# Redesigning an antibody Fv against a flavodoxin-like protein

The target was a flavodoxin-like domain-containing protein from an Omnitrophica bacterium.

Target sequence: MKVAIVFYSFSGNTEKAVLFLKNFFLRKNIPVEVFRLKPVKEETSFFRHGMQAFLKEAPPILEINYDLDSYDLVVFASPVWAFTISPALRSYLRKVKNLARKKIVCFLTFGSGVGAKKALRELESILKSKKAEIIFSKSLAGSKVENKSYLEESFRDLTKLF

Starting antibody, numbered sequentially along each chain: VH: QVQLVQSGGEVKKPGASVKVSCKASGYNIDESFLSWVRQAPGQGLEWMGWIVPVLGRTNYEQKFQGRVTMTTDTSTGTAYMELRSLTSDDTAVYYCARAASPDDPFALVLALDVWGQGTTVTVSS VL: DIQLTQSPDSLAVSLGERATINCKSSQSLLYSDDGIYFLAWYQQKPGQPPKLLIYWASKRESGVPDRFSGSGSGTDFTLTISSLQAEDVAVYYCQQFLNYKRTFGGGTKVDIK

Computed backbone of the complex, before any changes:
């Protein structure tokens, strides 16, 4: 079994949850490769990030592998911005190849929780349109990602499969 | 104090153009989600379109598509709405208005919390 | 396109009494499953620009008196003034922002009886 984790993180909360899963797979002797999405132009303006997400923009991202055929399981993760996924993840998903019948895990991290369900359903819809098999889907509170018990509980339905 | 201050009233002939300015103070105009809204005498509010300057994006109501242009000048902190091919039906007060930002920077309110004072445009032959 | 129908067109209410204004949308304004509706209410007095009162159907804007409240869901929304004051004489507009376009209701004029 070989796992890919594809994610975007701005404040570090998504990255901390990704690290939890990476370490879980490593402890199970499952090879895991991590692909962090990076916009070509990363600005610090909260307003710009929110409007890019709201308007469903897919800005340029740094060169990365878009062919996931060699992986048995793919994880997609992003923060929730403006009721939707991050622009960087949207850019990746518009170009990604070979997701038909691929086993997918997806999760989003949220601040206040406003729009988290809408964002998760949107991500699920995008992945289903690519004929992927979603085996786990969840929204996580970004304020709790340093709490190991919270992450263990949040990912229990996934981790029990291994 | 966050304010939008608009240019003065104008009288125009049919077929002319008008360009209304909206100067932002107390915040950066580029970090705005601005709408233009007009109100004919004795009538309700009519949305004309919006602009997101930092992304270079506009969206015009269908009725104004092809006649309206919305722009900003970052160096002066000023937004502009130009309406061309005026008719008497364009006689109205024209407002610029900013979409509110919530306390959570990633959750959008999208209601219009700061309005300019309005610019009266009269189109008469 | 989403249409908003306000009722009544005008309303006369005694000082200190409750005023109720309705706004009906041609389709649901639910934006998010956590109960977010992109429906706002504005107050406009003669010769003044509109003033934001309520956003997300029920959230009061900062500085707006507690007597103003918004409620409703789906297609049916209500602005309530629990105890009408003299300074509340105005025209009230609902406004939606779904599908990247704004639509205003026709307005409801509130006067003192």
């Amino acid at each position: 079994m070989k796992v890919a984790i594809v994610f975007y993180s701005f404040s570090g909360n998504t990255e901390k949850a990704v690290l939890f899963l990476k370490n879980f797979f490593l402890r199970k002797n499952i090879p895991v490769e991590v692909f962090r999405l990076k916009p070509v132009k990363e600005e610090t303006s909260f307003f710009r990030h929110g409007m890019q997400a709201f308007l469903k923009e897919a800005p340029p991202i740094l060169e990365i592998n878009y062919d996931l055929d060699s992986y048995d399981l793919v994880v997609f993760a992003s923060p929730v911005w403006a009721f939707t996924i991050s622009p960087a993840l949207r850019s990746y998903l518009r170009k990604v190849k070979n997701l038909a019948r691929k086993k997918i895990v997806c999760f989003l991290t949220f601040g206040s929780g406003v729009g988290a369900k809408k964002a998760l359903r949107e991500l699920e819809s995008i992945l289903k349109s690519k004929k992927a098999e979603i085996i786990f889907s969840k929204s996580l509170a970004g304020s709790k990602v340093e709490n190991k018990s919270y992450l263990e509980e949040s990912f229990r339905d996934l981790t029990k499969l291994f | 104090q966050v304010q939008l201050v608009q240019s003065g009233g104008e009288v125009k002939k049919p077929g002319a153009s008008v360009k209304v300015s909206c100067k932002a103070s107390g915040y950066n105009i580029d970090e705005s989600f601005l709408s233009w809204v007009r109100q004919a005498p004795g009538q309700g509010l009519e949305w004309m379109g919006w602009i997101v300057p930092v992304l270079g994006r506009t969206n015009y109501e269908q009725k104004f598509q092809g006649r309206v242009t919305m722009t900003t000048d970052t160096s002066t902190g000023t937004a502009y709405m130009e309406l061309r091919s005026l008719t008497s039906d364009d006689t109205a007060v024209y407002y610029c208005a900013r979409a509110a930002s919530p306390d959570d920077p990633f959750a959008l309110v999208l209601a219009l919390d700061v309005w300019g004072q309005g610019t009266t445009v009269t189109v008469s032959s | 396109d989403i249409q908003l129908t306000q009722s009544p067109d005008s309303l006369a209410v005694s000082l200190g009494e409750r005023a109720t204004i309705n706004c009906k949308s041609s389709q649901s304004l639910l934006y998010s499953d956590d109960g977010i509706y992109f429906l706002a209410w504005y107050q406009q007095k003669p010769g003044q620009p509109p003033k934001l009162l309520i956003y997300w159907a029920s959230k009061r804007e900062s500085g707006v008196p507690d007597r103003f409240s918004g409620s409703g869901s789906g297609t049916d929304f209500t602005l309530t003034i629990s105890s009408l004051q003299a300074e509340d004489v105005a025209v009230y507009y609902c406004q939606q922002f779904l599908n990247y376009k704004r639509t205003f209701g026709g307005g409801t004029k509130v006067d003192i009886k």

All structures here were modeled, and every effect on binding is a prediction drawn from them rather than a measurement.

## Heavy-chain F106D, A107G and L108I

These substitutions sat side by side in CDR-H3. F106 had packed against target W81, A107 against V114, and L108 against F54 and A82.

With all three engineered in, the target was predicted to find the antibody a tighter partner, and this variant became the parent sequence. D106 hydrogen-bonded to the backbone of target G111, S112 and G113, while its own backbone paired with A82 and F83. I108 added contact with target F83, and G107 made little contact. A carboxylate suits a loop offering backbone NH groups, so D106 plausibly drove the gain, though it was not tested alone.

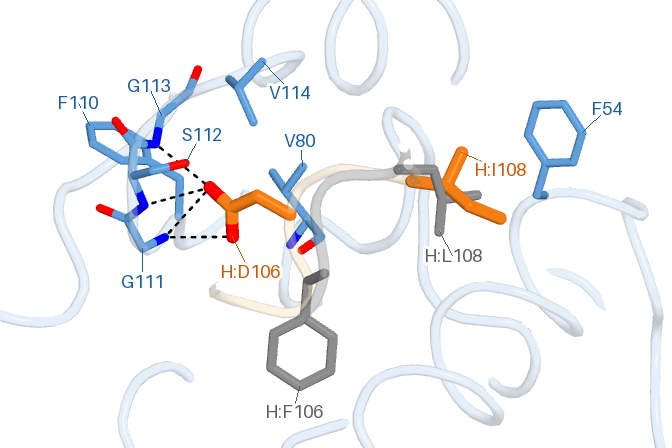
Heavy-chain F106D and L108I near target F54, V80 and F110–V114, with old side chains gray, new ones orange and target residues blue. Only one of the repeated predictions is pictured each time, with dashes for its possible hydrogen bonds; some don't hold up in repeat predictions, and the text doesn't count them.

## Heavy-chain D30E and S32G, light-chain D34S

In the heavy chain, D30 formed a salt bridge with target R48 and S32 grazed F47. Light-chain D34 hydrogen-bonded to the backbone of target G115.

With these in place, the modeled target was engaged less well than by the parent sequence. E30 kept the salt bridge, but S34 traded its hydrogen bond for packing on target F83, and light-chain Y31 lost its bond to K118. Loosening CDR-L1's polar contacts may have been the cost.

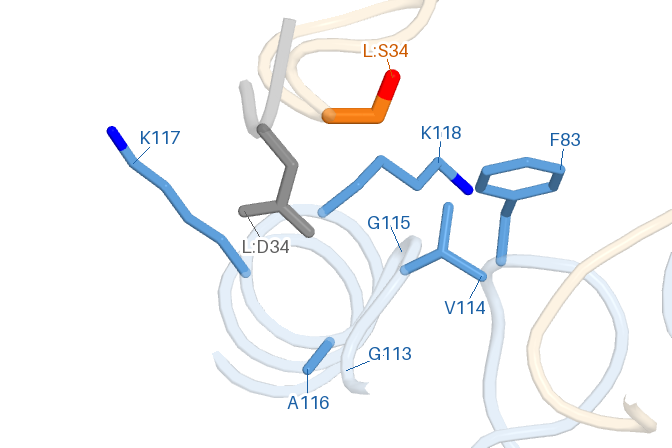
Light-chain D34S beside target F83 and G113–K118.

## Heavy-chain D103I and G107L

Both CDR-H3 residues made only glancing contact, D103 with target F46 and G107 with A82, F83 and V114.

Given this pair, the model expected diminished binding. I103 had no steady contact. L107 packed on target F83 and V114, but light-chain F38 and W56 lost their hold on F83, suggesting that leucine crowded its neighbors.

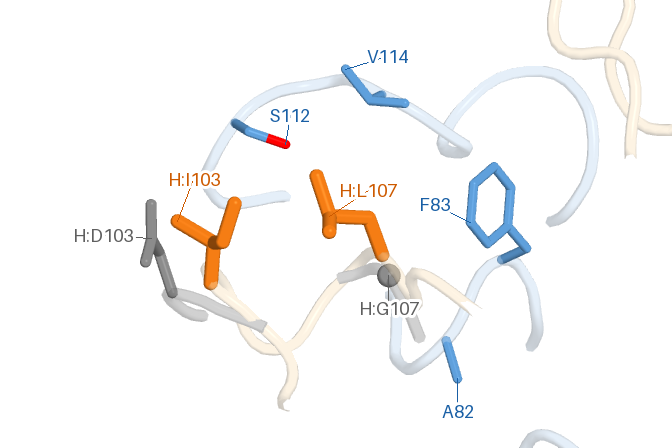
Heavy-chain G107L and D103I with target A82, F83, S112 and V114.

## Heavy-chain F33M and D106Q, light-chain D34T

Heavy-chain F33 packed on target F47 and M51, and D106 was bonded into the G111–G113 loop. Light-chain D34 held the target's G115 backbone.

With these substitutions, predicted binding was weaker than for the parent sequence. Q106 kept the backbone pairing with target A82 and F83 but lost the bonds to the loop, probably being too long and lacking the charge. M33 gave up target F47, and T34 packed without hydrogen bonding.

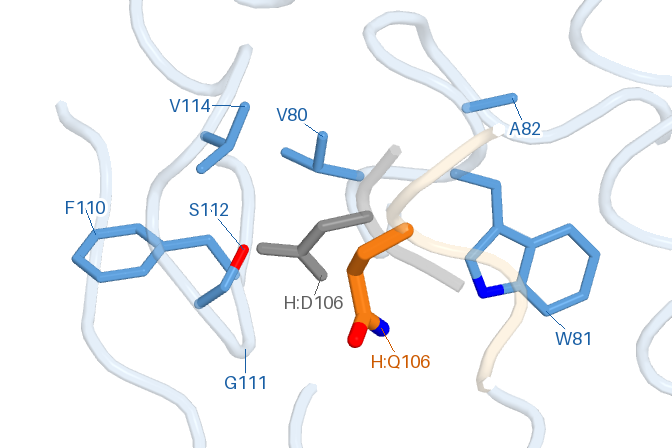
Heavy-chain D106Q among target V80–A82, F110–S112 and V114.

## Heavy-chain D103W, light-chain D33W and F38M

Heavy-chain D103 only brushed target F46. In CDR-L1, D33 packed on target K117 and formed a salt bridge with R121, while F38 lay against F54 and F83.

An antibody given these changes was predicted to bind far worse. The model could not place it with confidence, so the new contacts were unknown. Two bulky tryptophans, a missing charge partner for target R121 and a lost aromatic ring could each have contributed.

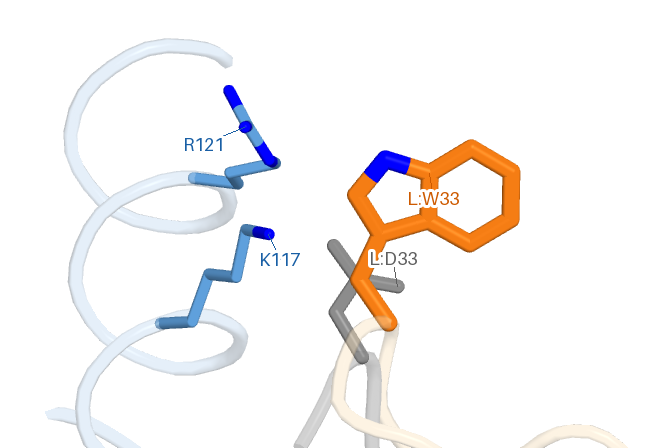
Light-chain D33W with target K117 and R121.

## Heavy-chain E31A, D103G and I108L

E31, in CDR-H1, hydrogen-bonded to target S45 and paired with R48. D103 skimmed target F46, and I108 packed on F54, A82 and F83.

With this set built in, the target was expected to find a looser partner. A31 packed on target F47 but could make neither polar contact, G103 had no steady contact, and L108 reached G50 instead of F83. The missing glutamate was a plausible cause, though not an isolated one.

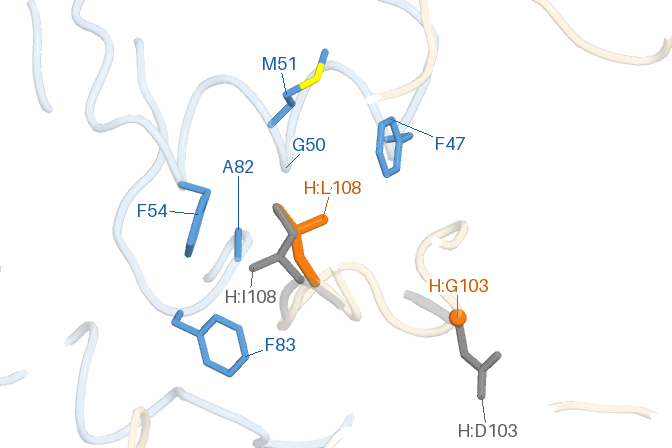
Heavy-chain I108L and D103G with target F47, G50, M51, F54, A82 and F83.

## Heavy-chain D106G and I108V, light-chain D34G

Heavy-chain D106 and light-chain D34 both bonded to backbone along the target's G111–G115 stretch. Heavy-chain I108 rested against target F54, A82 and F83.

With all three in place, the target was predicted to be engaged far less well than by the parent sequence, and no reliable binding arrangement emerged. Removing both carboxylates while shrinking a hydrophobic side chain presumably left too little to anchor the loops.

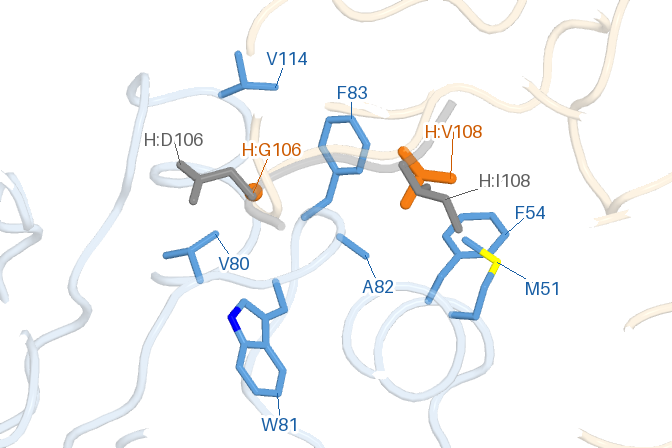
Heavy-chain D106G and I108V with target M51, F54, V80–F83 and V114.

## Heavy-chain E31V, L55Y and R57M

E31 made its polar contacts with target S45 and R48. In CDR-H2, L55 lightly touched target M51, L55 and E57, and R57 grazed target L55.

Given these substitutions, the model anticipated reduced binding. V31 packed on target F47 and Y55 on target L55 and E57, while M57 stayed peripheral. As with alanine at heavy-chain 31, nonpolar packing apparently did not make up for the glutamate.

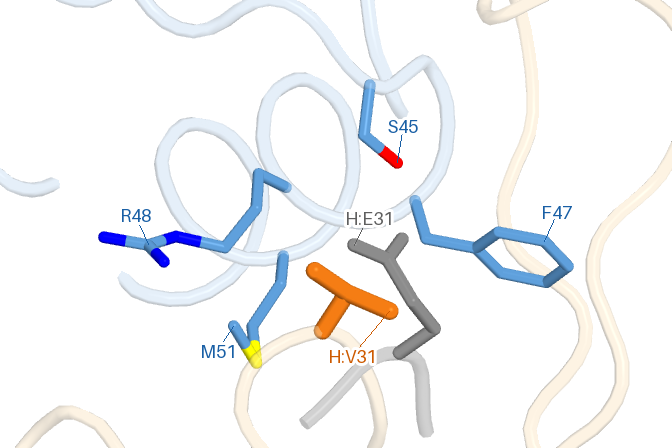
Heavy-chain E31V beside target S45, F47, R48 and M51.

## Heavy-chain I108M, light-chain D34E and Y100N

Heavy-chain I108 contacted target F54, A82 and F83, and light-chain D34 bonded to G115. Light-chain Y100, in CDR-L3, packed on target F54 and L55 and hydrogen-bonded to the F54 backbone.

With these in place, computed binding was about the same as for the parent sequence, which was retained. N100 kept only faint contact, and M108 exchanged target F83 for G50. E34, however, packed along the target loop and bonded to the A116 and K117 backbone. Gains and losses may have canceled.

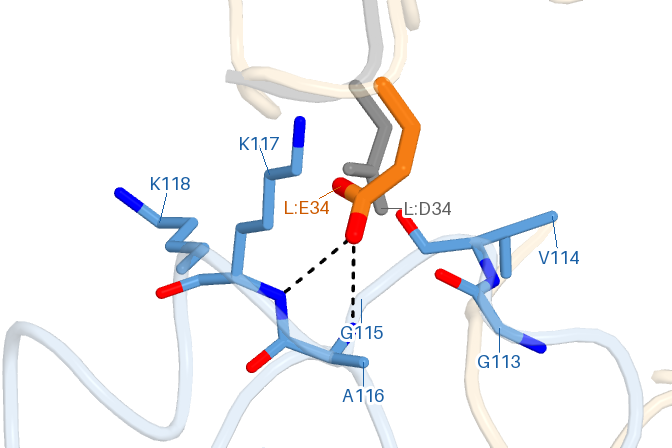
Light-chain D34E alongside target G113–K118.

## Heavy-chain P102G and V109I

Within CDR-H3, P102 just brushed target F46, and V109 had no steady target contact.

Given both, the antibody was predicted to bind the target better, and this became the new parent sequence. Neither residue gained a contact. Elsewhere in the heavy chain, E31, W50 and L55 picked up packing, while D30 lost its salt bridge. The contacts did not clearly explain the gain; a change in the loop's flexibility or internal packing was one possibility.

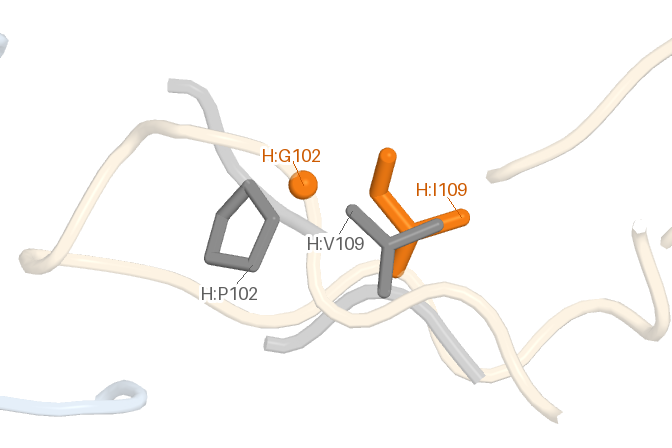
Heavy-chain P102G and V109I, with no target residue near enough to be drawn.

## Light-chain D33N and Y100D

D33 formed the salt bridge with target R121. Y100 covered target F54 and L55 and bonded to the F54 backbone.

With this pair introduced, the target was predicted to find a looser partner. Neutral N33 hardly reached target R121, D100 made no steady contact, and light-chain F97 slipped off F54. Since a variant with N100 had held level, the lost salt bridge or the new charge beside a hydrophobic patch may have mattered more than the missing tyrosine.

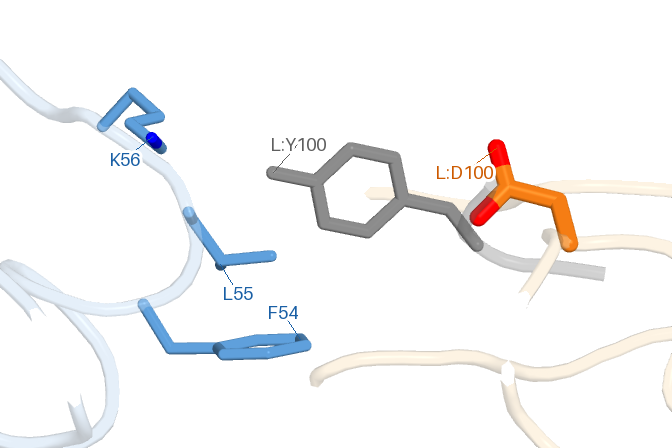
Light-chain Y100D near target F54, L55 and K56.

## Heavy-chain S101G, light-chain F38L

Heavy-chain S101 lightly touched target F46 and F47, while light-chain F38 packed against both F54 and F83.

With these in place, the modeled target was engaged worse than by the parent sequence. G101 still grazed target F47, but L38 lost steady contact, and heavy-chain I108 left M51. Leucine seemed unable to span the target's two phenylalanines as the aromatic ring had.

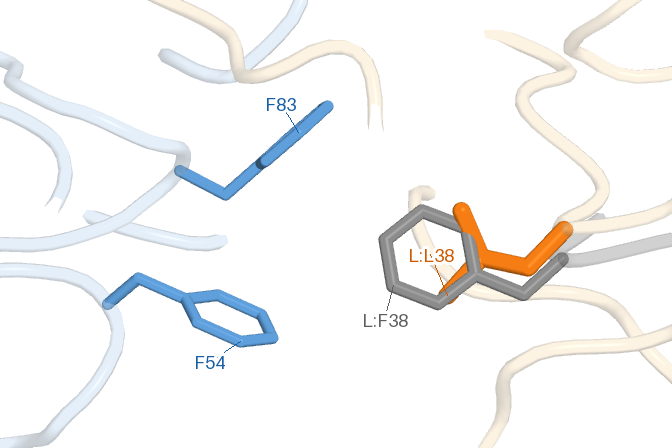
Light-chain F38L with target F54 and F83.

## Heavy-chain S32N and V54I, light-chain I36F

Heavy-chain S32 skimmed target F47, and V54 packed on R48. Light-chain I36 sat against target F83 and V114.

Given these larger side chains, the model expected poorer binding. I54 and F36 kept the same partners, and N32 brushed target M51. Heavy-chain E31 lost its bonds to target S45 and R48, although D30 regained R48. The extra bulk may have displaced CDR-H1 for little return.

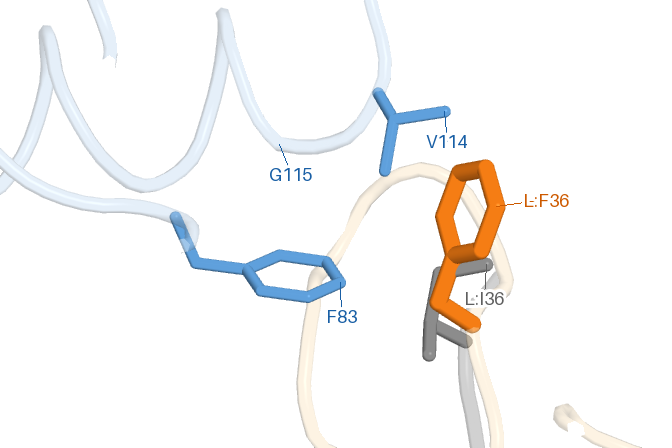
Light-chain I36F with target F83, V114 and G115.

## Heavy-chain G107A, light-chain L39F and E61H

Heavy-chain G107 made slight contact with target A82, F83 and V114. Neither light-chain residue, L39 in CDR-L1 or E61 in CDR-L2, steadily touched the target.

With all three in place, predicted binding was stronger than for the parent sequence, and the variant took its place. The restored A107 packed on target F83 and V114, perhaps filling a space too small for leucine. F39 and H61 still made no steady contact, but indirect effects could not be excluded.

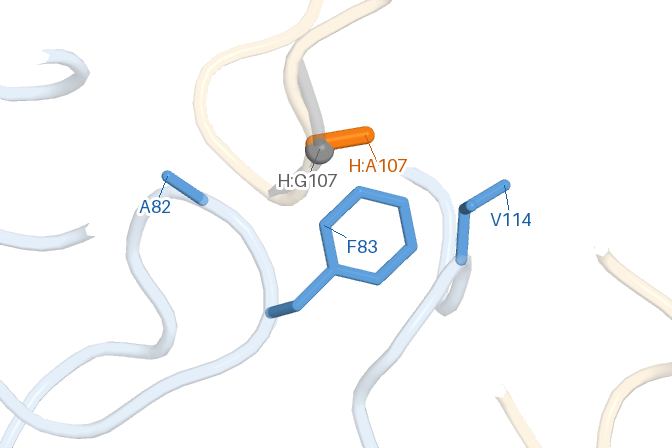
Heavy-chain G107A beside target A82, F83 and V114.

## Heavy-chain G102I, light-chain D34E

Heavy-chain G102 grazed target F46 and F47, and light-chain D34 bonded to the G115 backbone.

An antibody given this pair was expected to bind worse. I102 made no steady contact, E34 again bonded to target A116 and K117, and light-chain Y31 and W56 lost packing on F54 and F83, respectively. Because E34 had appeared in a variant that held level, suspicion fell on the branched isoleucine constraining CDR-H3.

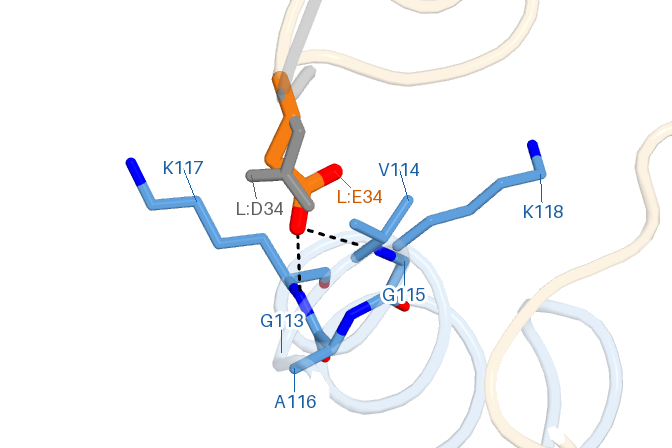
Light-chain D34E next to target G113–K118.

## The final design

The best design combined heavy-chain P102G, F106D, L108I and V109I with light-chain L39F and E61H. It was predicted to bind far better than the starting antibody, with a confidently modeled interface.

Final sequence: VH: QVQLVQSGGEVKKPGASVKVSCKASGYNIDESFLSWVRQAPGQGLEWMGWIVPVLGRTNYEQKFQGRVTMTTDTSTGTAYMELRSLTSDDTAVYYCARAASGDDPDAIILALDVWGQGTTVTVSS VL: DIQLTQSPDSLAVSLGERATINCKSSQSLLYSDDGIYFFAWYQQKPGQPPKLLIYWASKRHSGVPDRFSGSGSGTDFTLTISSLQAEDVAVYYCQQFLNYKRTFGGGTKVDIK

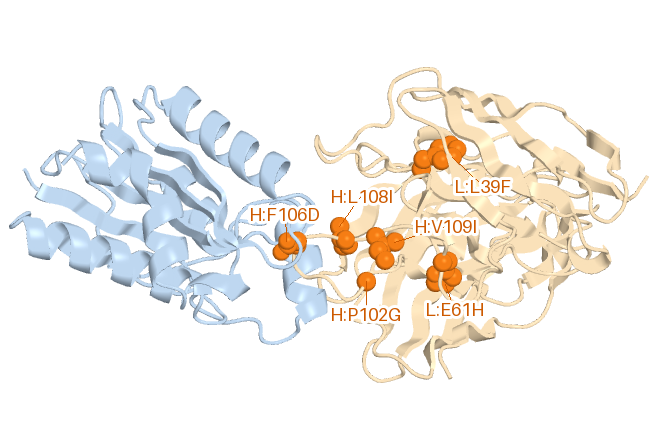
The whole final complex, with the target pale blue, the antibody pale orange and side chains that differ from the start as orange spheres.

## What this target wants from a binder

The predictions favor acidic side chains at the target's polar sites: aspartate at heavy-chain 106 for the G111–G113 backbone, aspartate at light-chain 33 for R121, aspartate or possibly glutamate at light-chain 34 for the G115–K117 backbone, and glutamate at heavy-chain 31 near S45 and R48.

Around target F54, F83 and V114, they favor close hydrophobic packing, with alanine at heavy-chain 107, isoleucine or perhaps methionine at 108, and phenylalanine at light-chain 38. Light-chain Y100 covered target F54 and L55 but appeared less essential. Glycine at heavy-chain 102 and isoleucine at 109 were favored together, despite making little direct contact.

The predictions argue against neutralizing those acidic residues, replacing heavy-chain D103, adding bulk at heavy-chain 102 or 107, or putting a negative charge against target F54. Every substitution was tested alongside others, so each of these preferences remains an inference.